# Swapping side chains on a minibinder for a LysR family regulator

The target was a LysR family transcriptional regulator from Chloroflexota, possibly just one domain of it.

Target sequence: MQDGITGELEWQMPRSQSPASSQPDPLRLRVKVWLERGDEVVLSEYRAQLLEAVAERGSVAAAAEALSLPVRTAWKKLREMEAAAGIPLLESGSGGSAGGRSTLTPEAHAMVEAFRRVAGPASDAAERGFADERRRFPR

Starting binder: MSDEELLRRYRNLPASLSVEVNGKRLGVVPDPDDPNVAYVVVRTPSGIMYRRVRITQLFAAISEAASFGFSDENYDRLRKAAEKRFRI

A model of the two together, with the target as the first chain:
């Protein structure tokens, strides 16, 4: 009797045991920041990484591979992001269906840069604020 | 998370985080304690299997699971729900 066992793993990624530390990691407060219009996500850390990968690697297909993202999903996400943001994101001569060369528009660069300028300090403020509050713990 | 708890959460998934077609069900179970981890679970008449993934790999995992008889439309619906749930 095989295949009848529920929960049998086809693929299971083992929990990382390396680099498991023998010393406890410090407590950290984490935040997530995203840009939305209505209920639509426009930009997030993940989506900023997607746009940056397109700029760095010169194509949507190469960016998708770097992020372990199916190529057609990468294209759909980019088109949906354009619709939600209300600006063009890619300049490429191909226009994007085949995964040819692609570059970000100036508007896309500006949006990612603005996001990074705000998201980074927000995360830092959360960490600094928690570090201040942590001083009030008995230990 | 134990397999028993995972299966319990899988059974109770909101309709937005699962799709069921022809006796098969594909769902995404968020890890209750780690916002960067999710489980992609597929049930077929012959059994159930799952993968634990970080959310950065979630779309690839959903895509692989969808190859077990789910349409592109099924994949896209679940993808959009995952995007909203995990802000990706």
């Amino acid at each position: 009797m095989q295949d009848g066992i529920t929960g049998e793993l086809e693929w299971q990624m083992p929990r990382s045991q390396s680099p498991a530390s023998s010393q406890p990691d410090p407590l950290r407060l984490r935040v997530k920041v995203w840009l939305e219009r209505g209920d639509e996500v426009v930009l997030s850390e993940y989506r900023a990484q997607l746009l940056e990968a397109v700029a760095e690697r010169g194509s949507v297909a190469a960016a998708a591979e770097a992020l372990s993202l199916p190529v057609r999903t990468a294209w759909k996400k980019l088109r949906e992001m354009e619709a939600a943001a209300g600006i063009p994101l890619l300049e490429s001569g191909s226009g994007g269906s085949a995964g040819g060369r692609s570059t970000l528009t100036p508007e896309a660069h500006a949006m990612v840069e603005a996001f990074r300028r705000v998201a980074g300090p927000a995360s830092d403020a959360a960490e600094r604020g928690f570090a201040d509050e942590r001083r009030r713990f008995p230990r | 998370m134990s397999d028993e708890e995972l299966l319990r959460r899988y059974r109770n998934l909101p309709a937005s985080l699962s799709v069921e077609v022809n006796g098969k069900r594909l769902g995404v179970v968020p890890d209750p304690d780690d916002p960067n981890v999710a489980y992609v679970v597929v049930r077929t008449p012959s059994g159930i299997m799952y993968r634990r993934v970080r959310i950065t790999q979630l779309f690839a995992a959903i895509s692989e699971a969808a190859s077990f008889g789910f349409s592109d439309e099924n994949y896209d619906r679940l993808r959009k729900a995952a995007e909203k749930r995990f802000r990706i």

Every structure and binding effect here was predicted from computer-built interfaces, not measured.

## Candidate 1

Predicted affinity after swapping A to V at position 60, F to Y at 68 and R to D at 87 stood far below the starting design's. No reliable complex emerged. The binder's loop residue R87 had rested against target W34 and made a backbone hydrogen bond to S44. Aspartate's short, acidic side chain may suit that aromatic neighbor poorly.

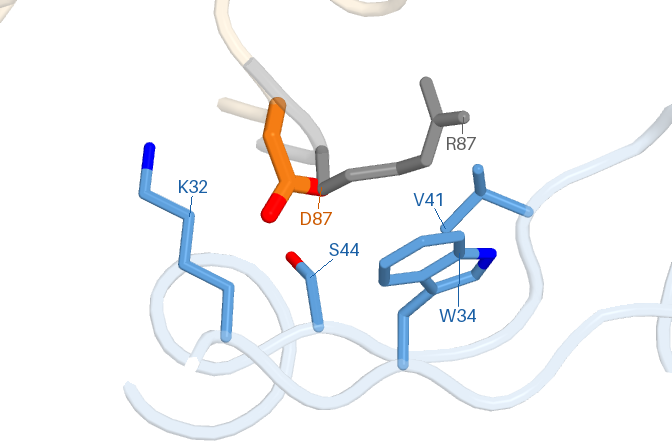
R to D at 87 near target W34 and S44, with the old side chain gray, the new one orange and target residues blue. Dashes in these pictures mark polar contacts in a single prediction; the text follows the consensus of the predictions, so the two can differ.

## Candidate 2

With F to S at position 68, Y to F at 75, F to S at 86 and R to Y at 87, predicted binding was greatly reduced. The placement became uncertain. Among other changes, phenylalanine lacked the hydroxyl with which binder Y75, in helix 3, could hydrogen-bond to target T73.

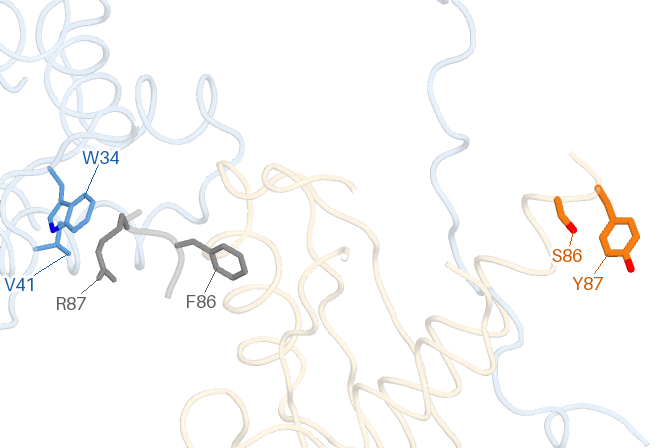
R to Y at 87 and F to S at 86, overlaid on the earlier pose near target W34 and V41.

## Candidate 3

Under L to Y at position 7, I to Y at 55, Y to R at 75 and R to K at 79, the modelled interface became far weaker. No convincing arrangement was found. Binder Y75 had leaned on target R72, where another arginine could be repelled, and R79 had formed a salt bridge with target E80.

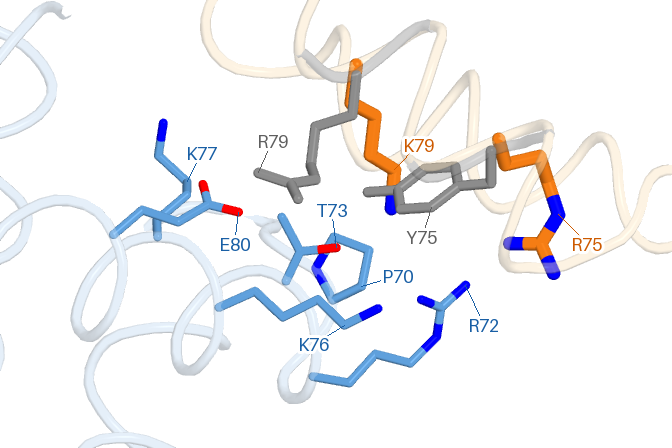
R to K at 79 and Y to R at 75, overlaid on the earlier pose near target R72, T73 and E80.

## Candidate 4

Next came S to F at position 46 and D to S at 72; binding dropped sharply, per the model, leaving no dependable pose. Neutral serine could not replace binder D72's salt bridge to target R72. Position 46 had made no lasting contact, though a bulky ring might have disturbed its loop.

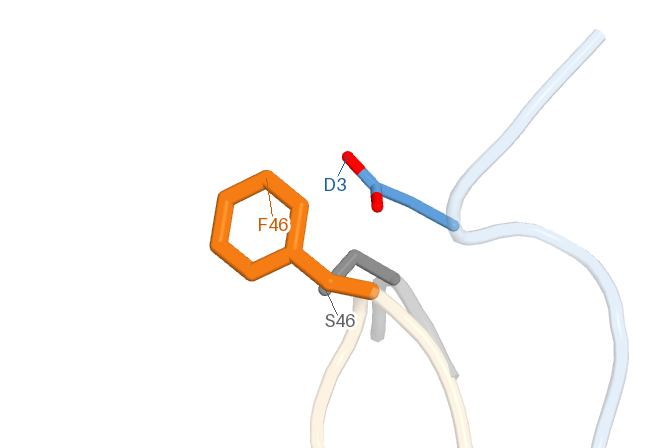
S to F at 46, overlaid on the earlier pose near target D3.

## Candidate 5

Computed affinity after Y to W at position 75 and I to Q at 88 stood well below the starting design's, with the docking unresolved. Tryptophan may have been too large beside target R72 and T73. The binder's terminal I88 had nestled against target Y46, which polar glutamine might do less well.

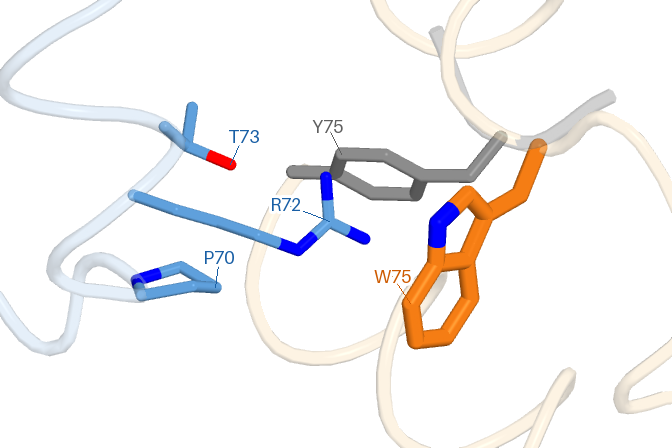
Y to W at 75, overlaid on the earlier pose near target P70, R72 and T73.

## Candidate 6

After I to N at position 48, Y to N at 50 and R to D at 52, predicted binding was much reduced, and no trustworthy complex formed. All three lay in binder strand 4, where I48 had paired backbones with target G7. Asparagine and aspartate are poor strand formers, which may have outweighed removing R52's positive charge near target R15.

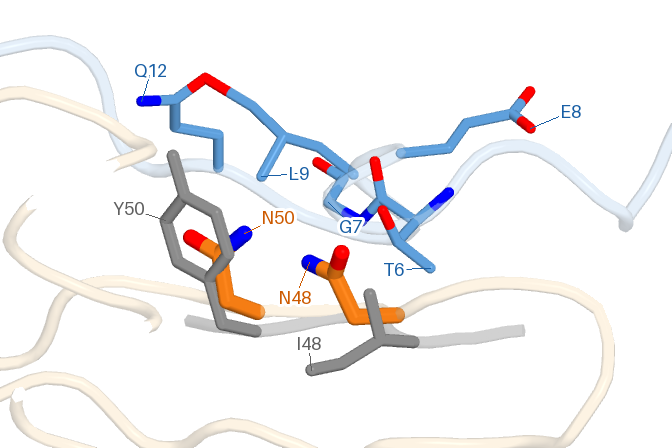
Y to N at 50 and I to N at 48, overlaid on the earlier pose near target G7, L9 and Q12.

## Candidate 7

Under G to Y at position 47, I to L at 48, T to Y at 56 and R to Y at 79, the predicted interface weakened greatly. The binder's position was unclear. The swaps removed binder R79's charge opposite target E80 and added bulk where T56 had met target Y46.

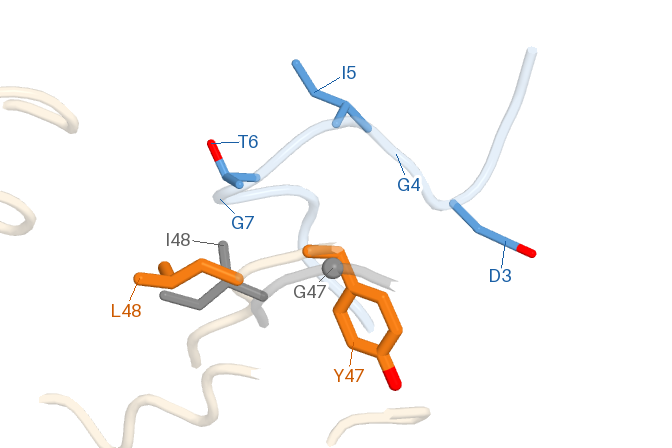
I to L at 48 and G to Y at 47, overlaid on the earlier pose near target I5, T6 and G7.

## Candidate 8

This candidate tried I to Q at position 48, T to D at 56, F to H at 59 and R to K at 87; modelled binding rose. In helix 2, binder H59 kept phenylalanine's packing against target Y46, L69 and K77, and its polar ring added a hydrogen bond to Y46. Binder D56 still touched Y46, and K87 preserved the W34 and S44 contacts. Binder Q48 bonded to the backbone of target D3 and G4 instead of G7.

The extra hydrogen bonds may have helped, but no swap was tested alone. All four were carried forward.

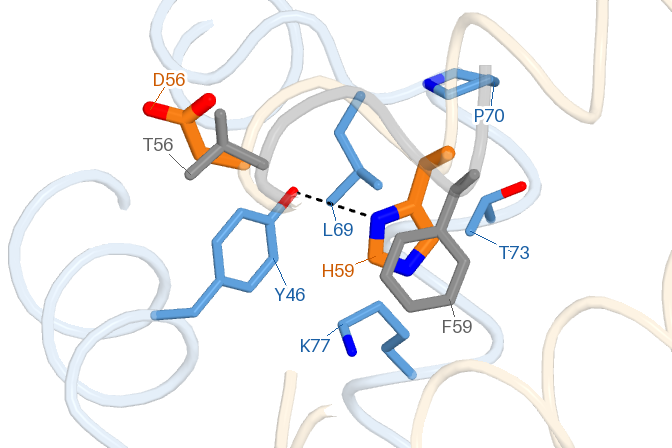
F to H at 59 and T to D at 56, beside target Y46, L69 and K77.

## Candidate 9

Predicted affinity after V to A at position 53, R to E at 77 and K to R at 87 stood far below that of the best design so far. The binder shifted: R87 kept target W34 but lost S44, and H59 left target Y46. Arginine had made both contacts in the starting design, so the other swaps, though not touching the target, may have contributed.

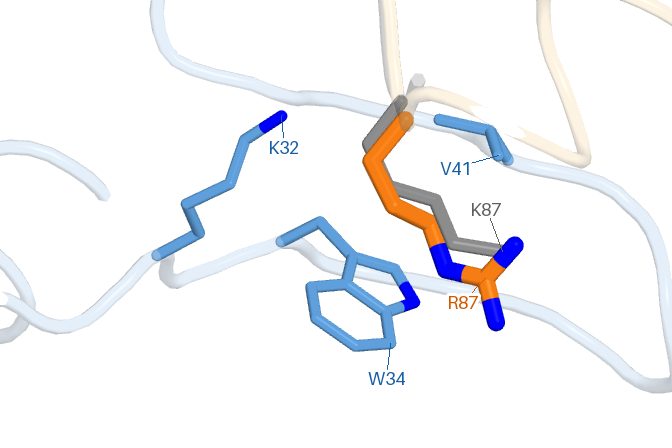
K to R at 87, near target K32, W34 and V41.

## Candidate 10

With Q to E at position 57 and K to R at 80, predicted binding improved. Binder K80 had by now only been resting against target E80; R80 added a salt bridge, plausibly through its longer reach and broad charged tip. Binder E57 lost a faint brush with target S68. Both swaps were kept.

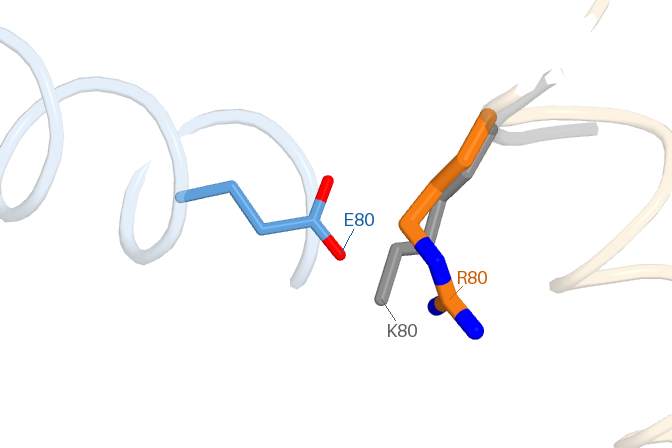
K to R at 80, beside target E80.

## Candidate 11

Under N to D at position 36, S to D at 63 and F to M at 68, the modelled interface became stronger. Binder N36, in a loop, had only grazed target K32, whereas D36 formed salt bridges with R30 and K32. Binder S63 had skimmed target P70; D63 packed against it and paired with R72. M68 stayed off the target.

Binder H59 traded target Y46 for T73, while I55 picked up Y46. Matching acids to basic patches probably helped, and all three swaps were kept.

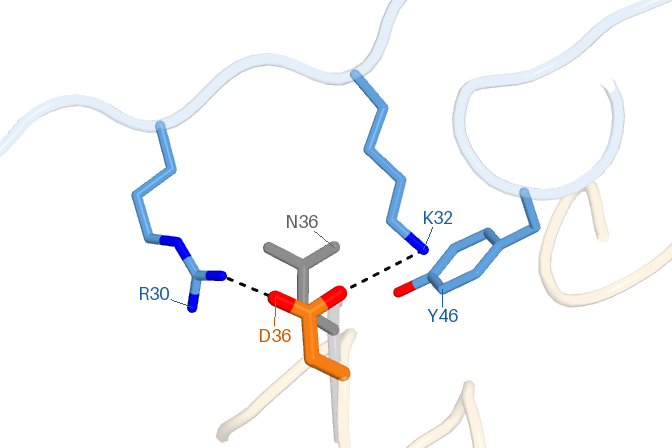
N to D at 36, near target R30, K32 and Y46.

## Candidate 12

Next were E to A at position 4, R to L at 54, R to A at 79 and R to Y at 80; binding fell steeply, per the model. No credible pose remained. Both binder arginines that had paired with target E80 were gone, a likely contributor.

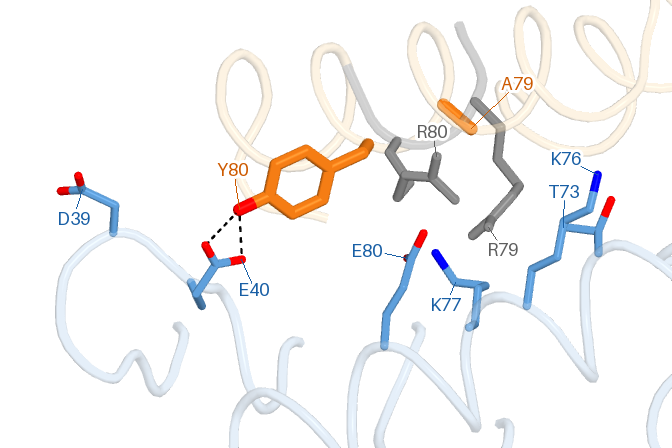
R to A at 79 and R to Y at 80, near target T73, K76 and E80.

## Candidate 13

Computed affinity after R to T at position 54 and K to L at 87 stood far below that of the best design so far, without a settled binding mode. Threonine removed a positive charge near target R30, seemingly a benefit. However, leucine may not have matched binder K87's long, charged chain against target W34.

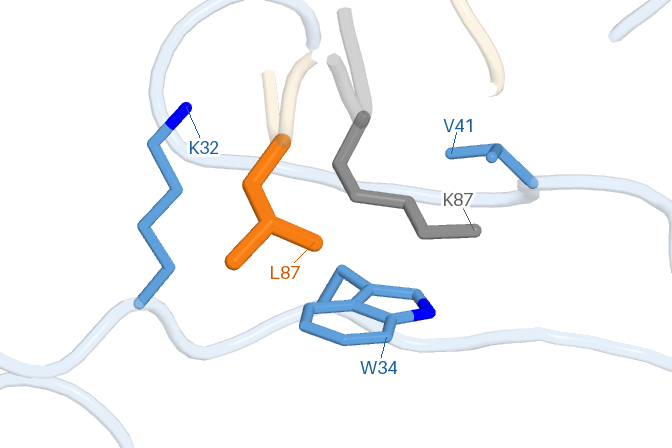
K to L at 87, overlaid on the earlier pose near target K32, W34 and V41.

## Candidate 14

After R to K at position 54 and F to M at 86, predicted binding was reduced. Binder K54 sat clear of target R30, and M86 retained the backbone hydrogen bond to K32. The losses appeared elsewhere: binder D56 left target Y46, H59 left T73, and K87 lost its bond to S44.

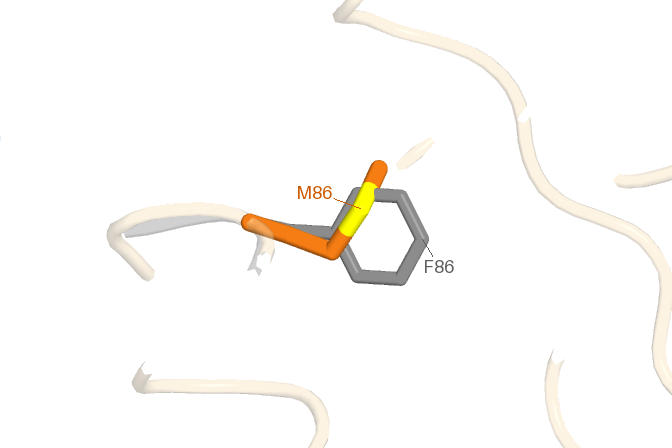
F to M at 86, with no target residue close enough to draw.

## Candidate 15

Under L to K at position 7, R to Y at 54, A to P at 60 and D to L at 76, the predicted interface became much weaker and could not be located reliably. Binder L7 had packed against target G4 and I5, and D76 had paired with target K76. Proline may also have distorted helix 2.

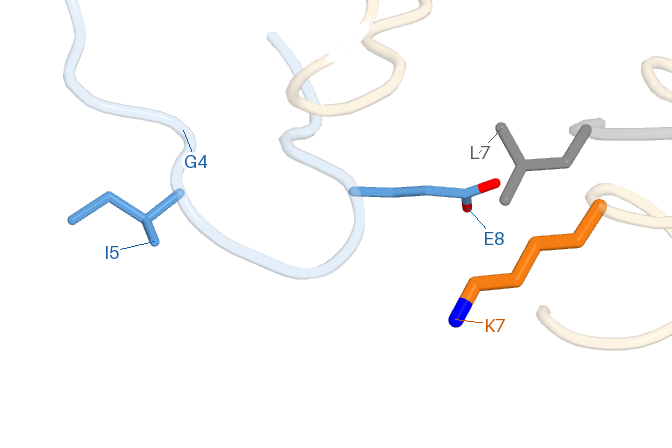
L to K at 7, near target G4, I5 and E8.

## Candidate 16

This candidate tried Q to V at position 48, I to L at 55, D to A at 63 and S to T at 71; modelled binding held about steady. Binder V48 exchanged backbone pairing with target T6 for packing on P14, and L55 kept Y46. Binder A63 gave up the salt bridge to target R72, so that pair appeared dispensable in this combination. The swaps were not kept.

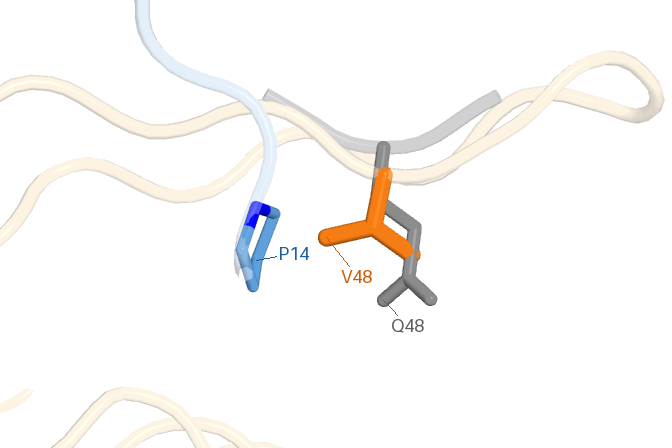
Q to V at 48 near target P14, with the old binder overlaid on the new pose.

## Candidate 17

Predicted affinity after E to R at position 4 and R to M at 80 stood below that of the best design so far. Neither residue at binder position 4 engaged the target, and neutral M80 lost the salt bridge to target E80, the likelier cause. Binder H59 regained target Y46, but I55 left it, and D72 lost target K76.

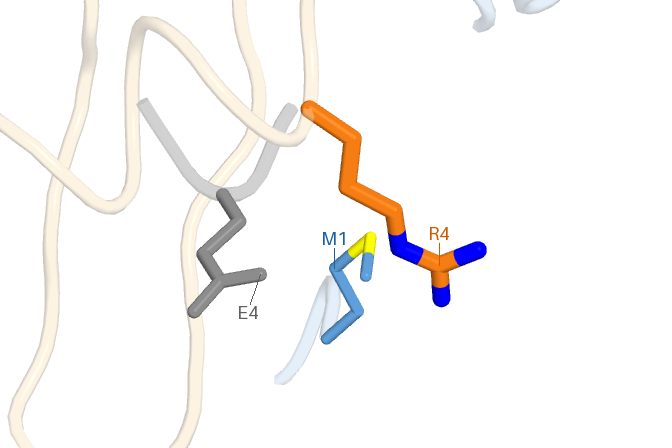
E to R at 4 near target M1, with the old binder overlaid on the new pose.

## Candidate 18

With Q to S at position 48, I to E at 55 and K to H at 84, predicted binding was reduced. Binder E55 gained a salt bridge to target K32 but left Y46, and S48 lost the pairing with T6. Binder H84, shorter and mostly neutral, lost lysine's salt bridges to target D39 and E40. Together these losses probably outweighed the gain.

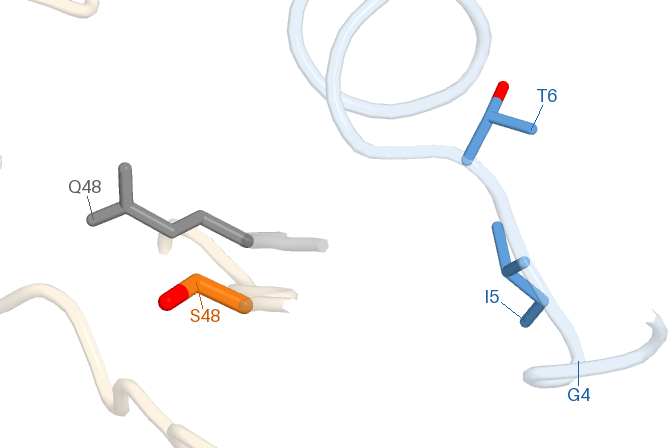
Q to S at 48, near target G4, I5 and T6.

## What this target wants

The best design overall was candidate 11, which combined the swaps from candidates 8, 10 and 11 and was predicted to bind far better than the start.

Final binder: MSDEELLRRYRNLPASLSVEVNGKRLGVVPDPDDPDVAYVVVRTPSGQMYRRVRIDELHAAIDEAASMGFSDENYDRLRRAAEKRFKI

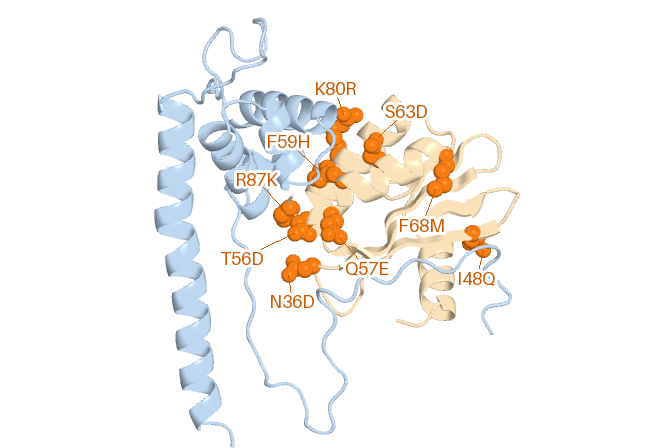
The final complex, with the target pale blue, the binder pale orange and side chains that differ from the start as orange spheres.

Since swaps always came in groups, the lessons for individual positions are inferences. The predictions favored matching charge patch by patch. Binder aspartates at 34 and 36 faced target R30 and K32, those at 63, 72 and 76 faced R72 and K76, and E83 met R47 and K77. Positive side chains suited the acidic patches: binder R79 and R80 against target E80, and K84 against D39 and E40.

Between the charges, the models favored snug packing: binder I55, D56 and I88 around target Y46, H59 against L69, T73 and K77, and Y75 against R72 with a hydrogen bond to T73. A long, basic residue at binder position 87 suited target W34, while L7 and strand 4 held the target's N-terminal stretch.

The predictions argued against neutralizing binder positions 72, 76, 79, 80 or 84, replacing Y75, putting acidic or hydrophobic residues at 87, and adding residues likely to disrupt strand 4 or helix 2.